Mutating a minibinder against a Dyadobacter DUF4440 protein

The target was a DUF4440 domain-containing protein from Dyadobacter. Its binding site combined one face of a helix, the loop that follows it, and neighbouring strands bearing aromatic and basic side chains.

Target sequence: MKRISHFLTLALLTSTIAANAYTPPSEETDARQDARQVVDKLFDGMRNGDSTAVRSVFTKQCTLTSISKNVADSTVTQKSTVDGFVKAVGTPHKDKWDERIYDVKVSIDGPMAVVWAPYKFYLGEKFSHCGVNVFNLIKTGAGWKINDITDTRRKEACP

Starting minibinder, 64 residues long: MEDFSDEELDEAVDFYNKNKNLYFAFGFDSDEALDELISTFKYEFGYEDVDSEELFEQVKERLQ

Folding the sequences together gives this model.
Amino acid sequence: MKRISHFLTLALLTSTIAANAYTPPSEETDARQDARQVVDKLFDGMRNGDSTAVRSVFTKQCTLTSISKNVADSTVTQKSTVDGFVKAVGTPHKDKWDERIYDVKVSIDGPMAVVWAPYKFYLGEKFSHCGVNVFNLIKTGAGWKINDITDTRRKEACP
Amino acid sequence: MEDFSDEELDEAVDFYNKNKNLYFAFGFDSDEALDELISTFKYEFGYEDVDSEELFEQVKERLQ
């Protein structure tokens, strides 16, 4: 009659840590592939100036932060919005916005994915800058979405 | 001859100044941002037939 008996039943059902510790390799491989495909869609959308495709990869609350060094060698951060980024992607460009990624690593923990992606950014064929992208993705009812991008930006020591 | 009026150059400079920080936030340096924003300016203000390099150089000179 008390809620205590339901807690005991629930506790016994959730005590199988092996179910959480044993995730079939195929499910983690699928999740890594799915998370990576969202990142690839972002970069393909940027190359094509496809603002609809680019917007579709983000959560509504997604945050964008860039980390660099100023002339005094001090760390600075700059924030932007998804709306500003999507608008910029959809505006006609002189040159293709071509971000190329290397040695990509994907980590999954349930509904969270982290993608570590060293990169070089090109304006057409002209090198612009490089660094590392860190994507934080969450699993939604509509699939994996990017909830945060934090990156570094530099002109040297590129992948 | 590709001489731009003071009004045309002021308009381009104003457009650049209003939008440049968005492009800096994406990792563009000042010349990259100006180059992209010149392209956008031409499209939005109806200057598609204008030589981009000429407008870039004259706007850059005016920014100094």
């Amino acid at each position: 009659m008390k809620r205590i008996s339901h807690f005991l039943t629930l506790a016994l059902l959730t005590s199988t840590i092996a179910a959480n510790a044993y995730t079939p390799p195929s499910e983690e491989t699928d999740a890594r592939q799915d998370a990576r495909q969202v990142v690839d869609k972002l970069f393909d959308g940027m190359r094509n100036g496809d603002s609809t495709a680019v917007r579709s990869v983000f959560t509504k609350q997604c945050t964008l932060t860039s980390i660099s060094k100023n002339v005094a060698d001090s760390t600075v951060t700059q924030k932007s919005t998804v709306d500003g980024f999507v608008k910029a992607v959809g505006t006609p460009h002189k040159d293709k916005w071509d971000e190329r990624i290397y040695d990509v690593k994907v980590s999954i923990d349930g509904p969270m994915a982290v993608v570590w992606a060293p990169y070089k950014f090109y304006l057409g064929e002209k090198f612009s800058h490089c660094g590392v992208n860190v994507f934080n993705l969450i699993k939604t009812g509509a699939g994996w979405k990017i909830n945060d991008i934090t990156d570094t930006r530099r002109k040297e020591a590129c992948p | 001859m590709e001489d731009f009026s003071d009004e045309e150059l002021d308009e381009a400079v104003d457009f650049y100044n209003k939008n440049k920080n968005l492009y800096f936030a994406f990792g563009f340096d000042s010349d990259e941002a100006l180059d992209e924003l010149i392209s956008t300016f031409k499209y939005e203000f109806g200057y598609e037939d204008v030589d981009s390099e000429e407008l870039f150089e004259q706007v850059k000179e005016r920014l100094q």

At the outset, the binder's first helix laid L22, Y23 and F26 against the target helix around G84, F85 and A88. The backbone of binder F24, A25 and G27 hydrogen-bonded to the target's strands, and binder F28 rested on target W97, F121 and L123. The binder's second helix ran from target L123 and K155 along the loop spanning T91 to D95.

All structures and binding changes were computed, not measured, and reflect how a structure prediction model rated each mutant's interface.

1. L22S with E36K was predicted to bind far worse than the starting design. Binder L22, in the first helix, had rested on target G84, while E36, in the second, lay near the like charge of target D95. A lysine might have been expected to relieve that repulsion, whereas serine gave up nonpolar surface. The mutant could not be placed reliably on the target, so neither effect could be checked, and both mutations were dropped.

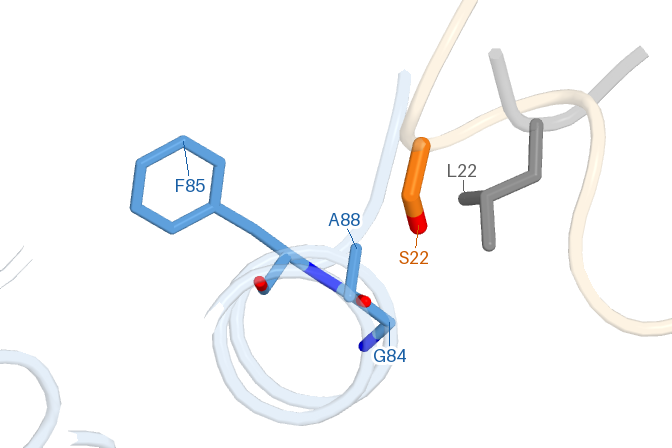
L22S beside target G84, F85 and A88, with the old side chain in gray, the new one in orange and target residues in blue. Each close-up shows one of several predicted models, with close polar atoms joined by dashes; only those that persist from model to model count as bonds in the text.

2. When the binder carried E32W and Y43I, its predicted affinity fell steeply. These positions lay at opposite ends of the second helix. E32 had touched target L123, hydrogen-bonded to S128 and formed a salt bridge with K155, and binder Y43 had leaned on target P92. No dependable pose emerged. Tryptophan cannot make the salt bridge, a plausible cost, but its effect could not be separated from that of Y43I.

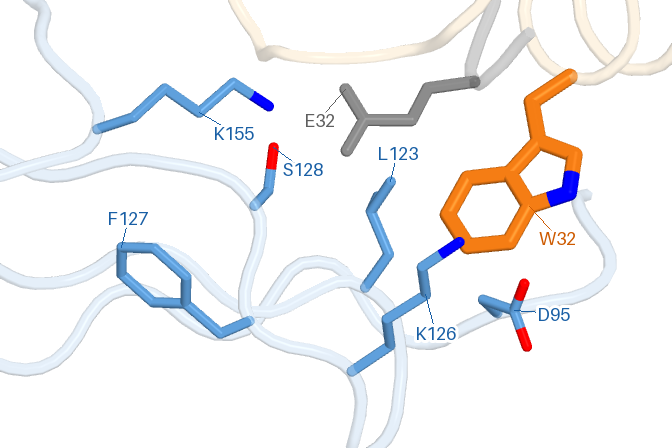
E32W among target L123, S128 and K155.

3. Under F26Y, E32F and E36Q, modelled affinity moved sharply downward. The mutations added a hydroxyl to the ring lying against target F85 and A88, removed the acid paired with target K155, and neutralised the one near target D95. With the mutant's position uncertain, there were no new contacts to interpret. The starting sequence remained the working design.

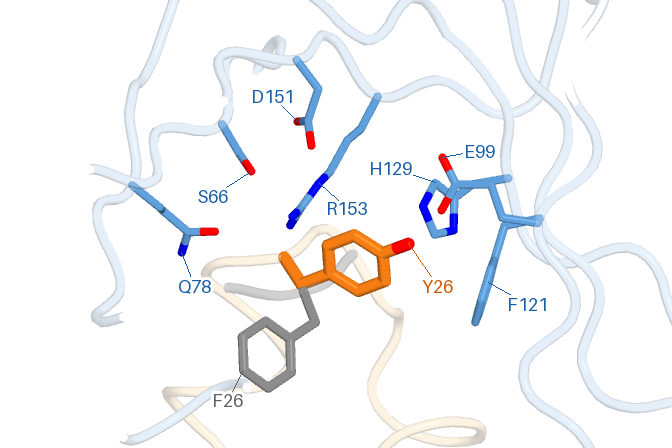
F26Y, with the mutant laid onto the earlier design's pose, near target S66, F121, H129 and R153.

4. F26A came next, on its own, and the computed verdict was a greatly impaired binder. Alanine removed the ring that had met target F85 and A88 at the end of the binder's first helix, and the complex no longer had a well-defined arrangement. I infer that the starting design relied on that ring to seat itself.

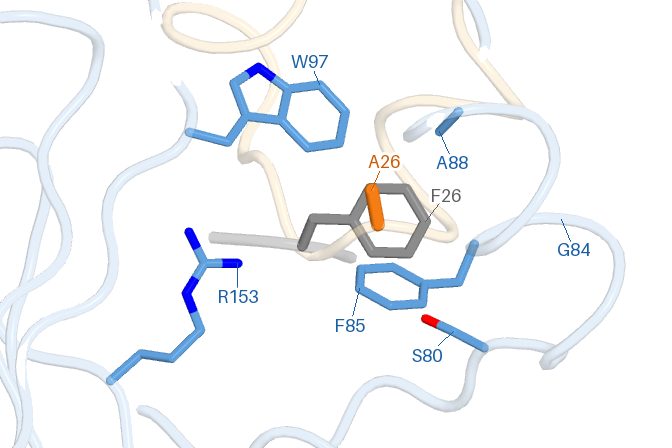
F26A near target F85, A88 and W97.

5. T40A was called better by the prediction. In the second helix, threonine had packed against target T91, whereas alanine only grazed T91 and P92. Binder E36 meanwhile gained a hydrogen bond to the backbone of target K94. The smaller side chain may have let the helix settle against the target loop, and alanine also suits a helix better than β-branched threonine does. This mutant became the working design.

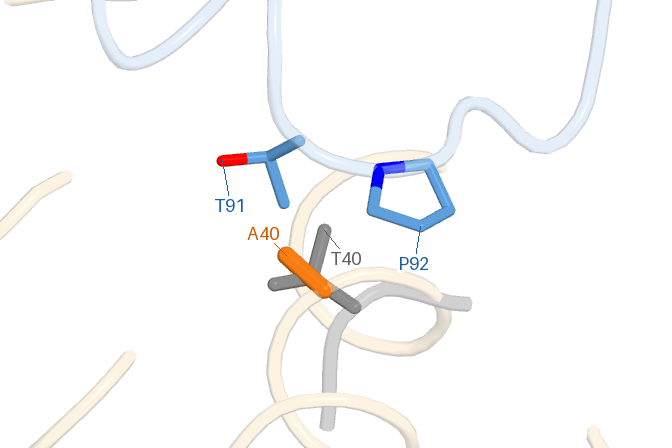
T40A beside target T91 and P92.

6. With S39Y, E44I and S52E added, expected affinity rose substantially. Binder S39 had touched target K94 and hydrogen-bonded to the backbone of P92; tyrosine traded that bond for broad contact along P92, H93 and K94. Binder E44 had only brushed target K87 and T91, but isoleucine settled on the nonpolar ring of P92. In the third helix, position 52 went from no lasting contact to a salt bridge with target K94. Elsewhere, binder L22 reached target K87, and F26 reached target M46 and V89. Any of the mutations could have contributed, and all were carried forward.

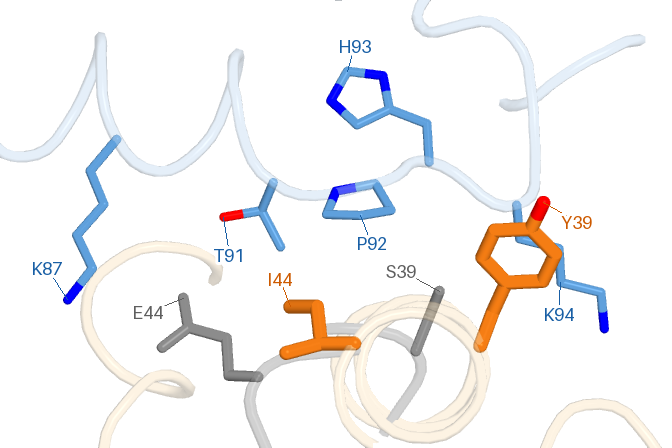
S39Y and E44I with target K87, T91, P92, H93 and K94.

7. Y16F, F26M and Y39E together moved predicted affinity downward. Binder position 16 had no persistent contact with either side chain. Methionine at 26 kept target F85 and W97 but lost M46, A88, V89 and F121, and glutamate at 39 kept target K94 but lost P92 and H93. New packing of binder E36 on target W97, and of E52 on target K94, evidently did not compensate. The working design was unchanged.

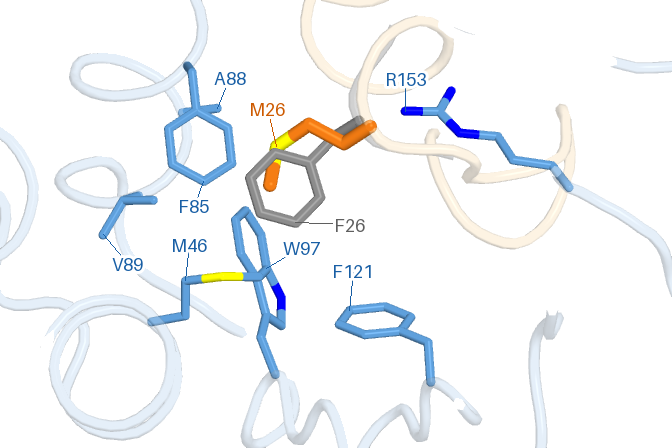
F26M amid target M46, F85, A88, V89, W97 and F121.

8. For F26A with Y43Q, the computed verdict was an improved binder. Alanine retained only target F85 from the phenylalanine's hydrophobic surroundings, and glutamine lay on target P92 as tyrosine had, so the contacts did not explain the gain. F26A alone had been very damaging in the starting design. Perhaps the remodelled grip on the target loop now made the ring dispensable, or perhaps Y43Q offset its loss. Both mutations joined the working design.

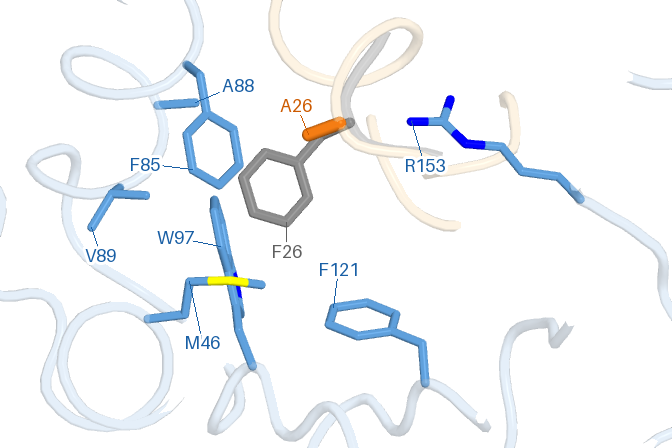
F26A with target M46, F85, V89 and W97.

9. L22M, A25G and E32D drew a prediction of much weaker binding. Methionine at 22 still met target G84 and K87, and glycine preserved the backbone hydrogen bond that A25 by now made to target R153. The shorter acid at 32 stayed on target L123 but lost S128 and switched its salt bridge from K155 to K126. Reach may therefore matter as well as charge, although glycine could also have loosened the first helix. None was kept.

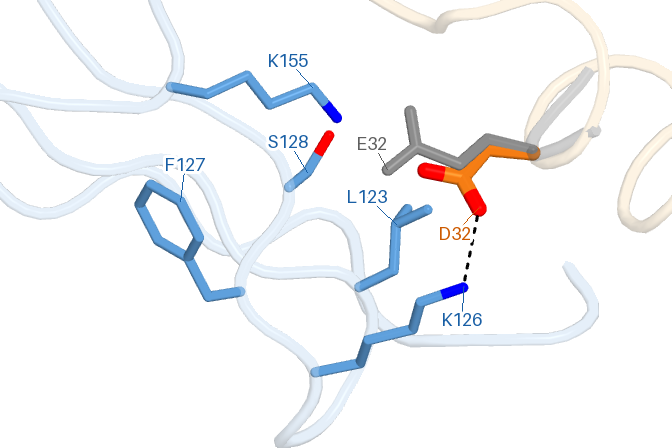
E32D near target L123, K126, S128 and K155.

10. When the binder carried D3E, Y16F and Y39S, its modelled affinity dropped a long way. Positions 3 and 16 had no sustained contact with the target before or after. Serine at 39 touched target K94 but left P92 and H93, which made the missing tyrosine ring the likeliest cause, though it was not tested alone.

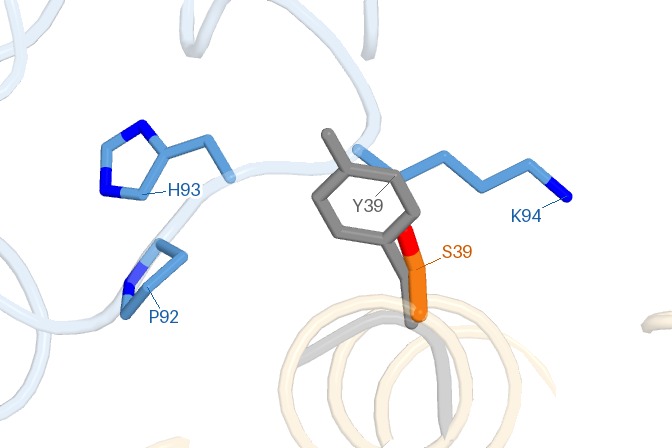
Y39S alongside target P92, H93 and K94.

11. Under L22W, Y23V and Y39L, expected affinity went steeply down. Binder L22 had lain on target G84 and K87, Y23 on target A88, T91 and W97, and Y39 along the target loop. No trustworthy pose was found for the mutant. Extra bulk against the target helix and the removal of the tyrosine rings were both plausible costs.

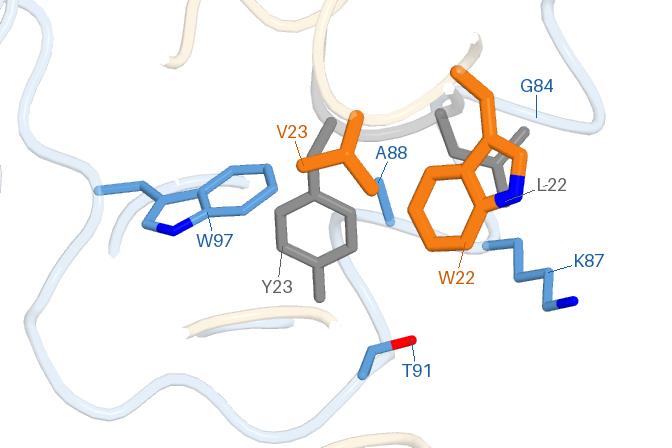
L22W and Y23V with target G84, K87, A88, T91 and W97.

12. The mutant combining Y23V and Y39K was judged severely impaired in the prediction. It too lacked a settled position on the target, this time with binder L22 intact. Valine is probably too short to span target A88, T91 and W97, and lysine would bring positive charge close to target K94. The tyrosines again changed together, so their shares remained unknown, and both stayed in the working design.

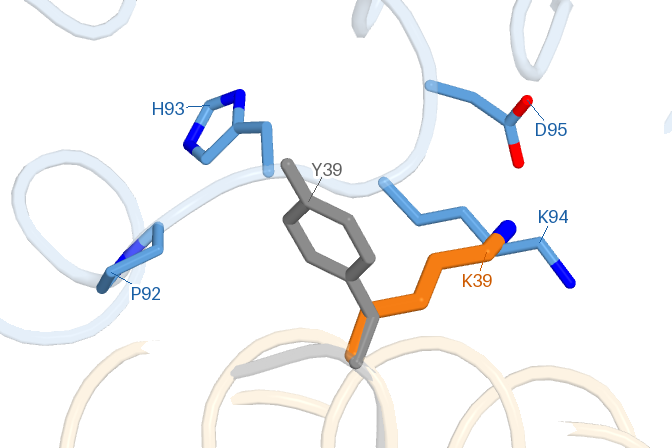
Y39K, with the mutant superposed on the earlier design's pose, beside target P92, H93, K94 and D95.

13. For E36Q with I44K, the computed call was far worse. Despite the nearby charge of target D95, binder E36 had hydrogen-bonded to target W97 and to the backbone of K94 and D95. Glutamine removed the repulsion and still bonded to K94 and D95, but lost W97. Lysine at 44 gave up the isoleucine's hold on target P92. Either loss might have outweighed the new hydrogen bond from binder Y23 to target T91 and the new contact of A26 with target W97.

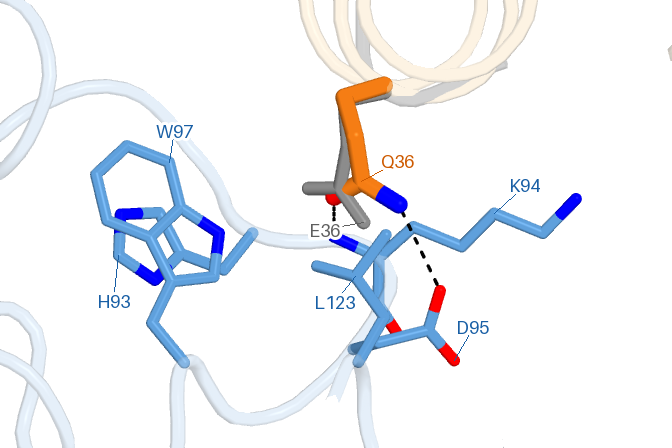
E36Q near target K94, D95 and W97.

14. Once L22H, Y39W and I44M were introduced, predicted affinity fell heavily. Each new side chain kept its predecessor's target partners: G84 and K87 for histidine, P92 through K94 for tryptophan, and P92 for methionine. Farther away, however, binder E32 lost its packing on target S128 and its salt bridge with K155. The altered shapes may have shifted the binder enough to disturb the other end of the second helix.

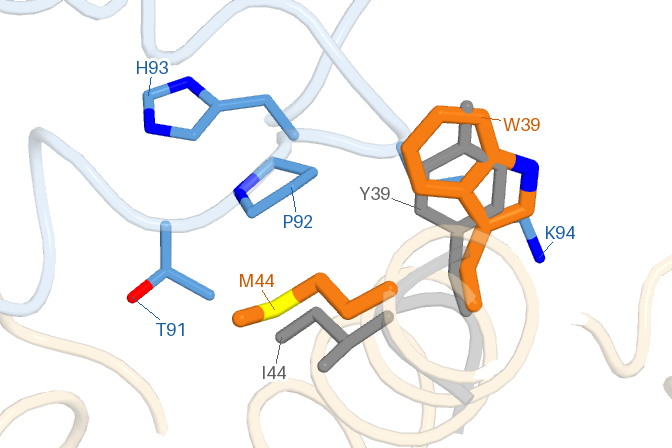
Y39W and I44M against target T91, P92, H93 and K94.

15. Y23W, F24H and A25L sent modelled affinity far lower. Tryptophan still met target A88, T91 and W97, binder positions 24 and 25 kept their backbone bonds to target R153, and leucine added contact with target L64 and S80. Yet binder A26 came away from target F85, and E36 lost its hydrogen bond to target W97. I suspect that the added bulk changed how the first helix sat.

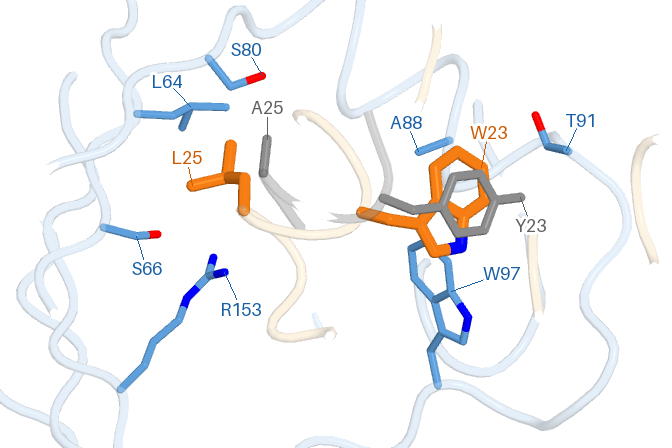
A25L and Y23W with target L64, S80, A88, T91 and W97.

16. For E54D, the computed verdict was an essentially equivalent binder. Neither acid at this third-helix position made a stable contact with the target, consistent with so little change. The mutation was not carried forward.

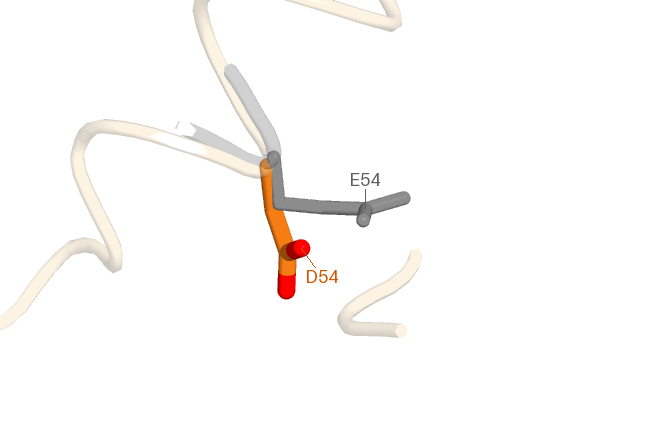
E54D, with no target residue close enough to be drawn.

17. L22F, A26E and E36M were predicted to make binding much worse. Phenylalanine at 22 kept target G84 but lost K87. Glutamate at 26 made backbone hydrogen bonds to target H129 and R153 but put a charge beside nonpolar F85. Methionine at 36 exchanged its predecessor's hydrogen bonds for packing on target W97 and L123. Binder Y23, G27 and E32 also lost contacts with target T91, H129 and S128, respectively, suggesting a broad rearrangement. The mutations were discarded.

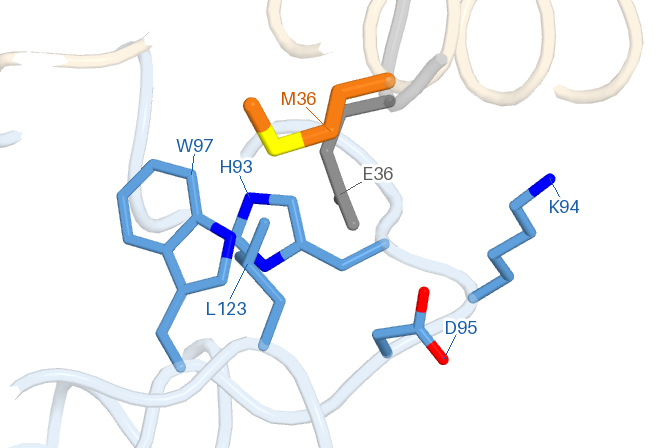
E36M among target K94, D95, W97 and L123.

The best design overall was mutant 8, which carried F26A, S39Y, T40A, Y43Q, E44I and S52E. It was predicted to bind far better than the start, and its interface was modelled with confidence.

Final sequence: MEDFSDEELDEAVDFYNKNKNLYFAAGFDSDEALDELIYAFKQIFGYEDVDEEELFEQVKERLQ

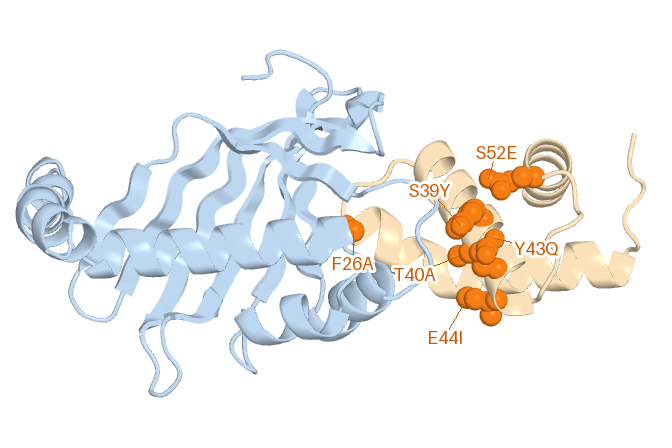
The whole final complex, with the target in pale blue, the binder in pale orange and the side chains that differ from the start as orange spheres.

The predictions favoured a binder that closely followed the target loop from P92 to D95. That meant tyrosine at binder position 39, a small alanine at 40, glutamine at 43 and nonpolar isoleucine at 44 around target P92, with acids at 35 and 52 pairing with target K94. Of the retained mutations, only T40A showed its benefit in isolation. Glutamate was preferred at binder position 32, where it reached target S128 and K155, and at 36, where it bonded to the loop backbone and W97 despite the neighbouring acid.

In the first helix, the favoured design kept leucine at 22, tyrosine at 23 and alanine at 25. Its backbone bonds to target R153 and H129, the aromatic packing of F28 and the salt bridge from D29 to target K155 completed the interface, although F28 and D29 were never varied. Position 26 depended on context, with alanine accepted only alongside other mutations. The predictions argued against combinations that replaced binder Y23 or Y39, shortened or neutralised E32, removed the acid at 36, put lysine at 44, or added bulk to the contact face of the first helix.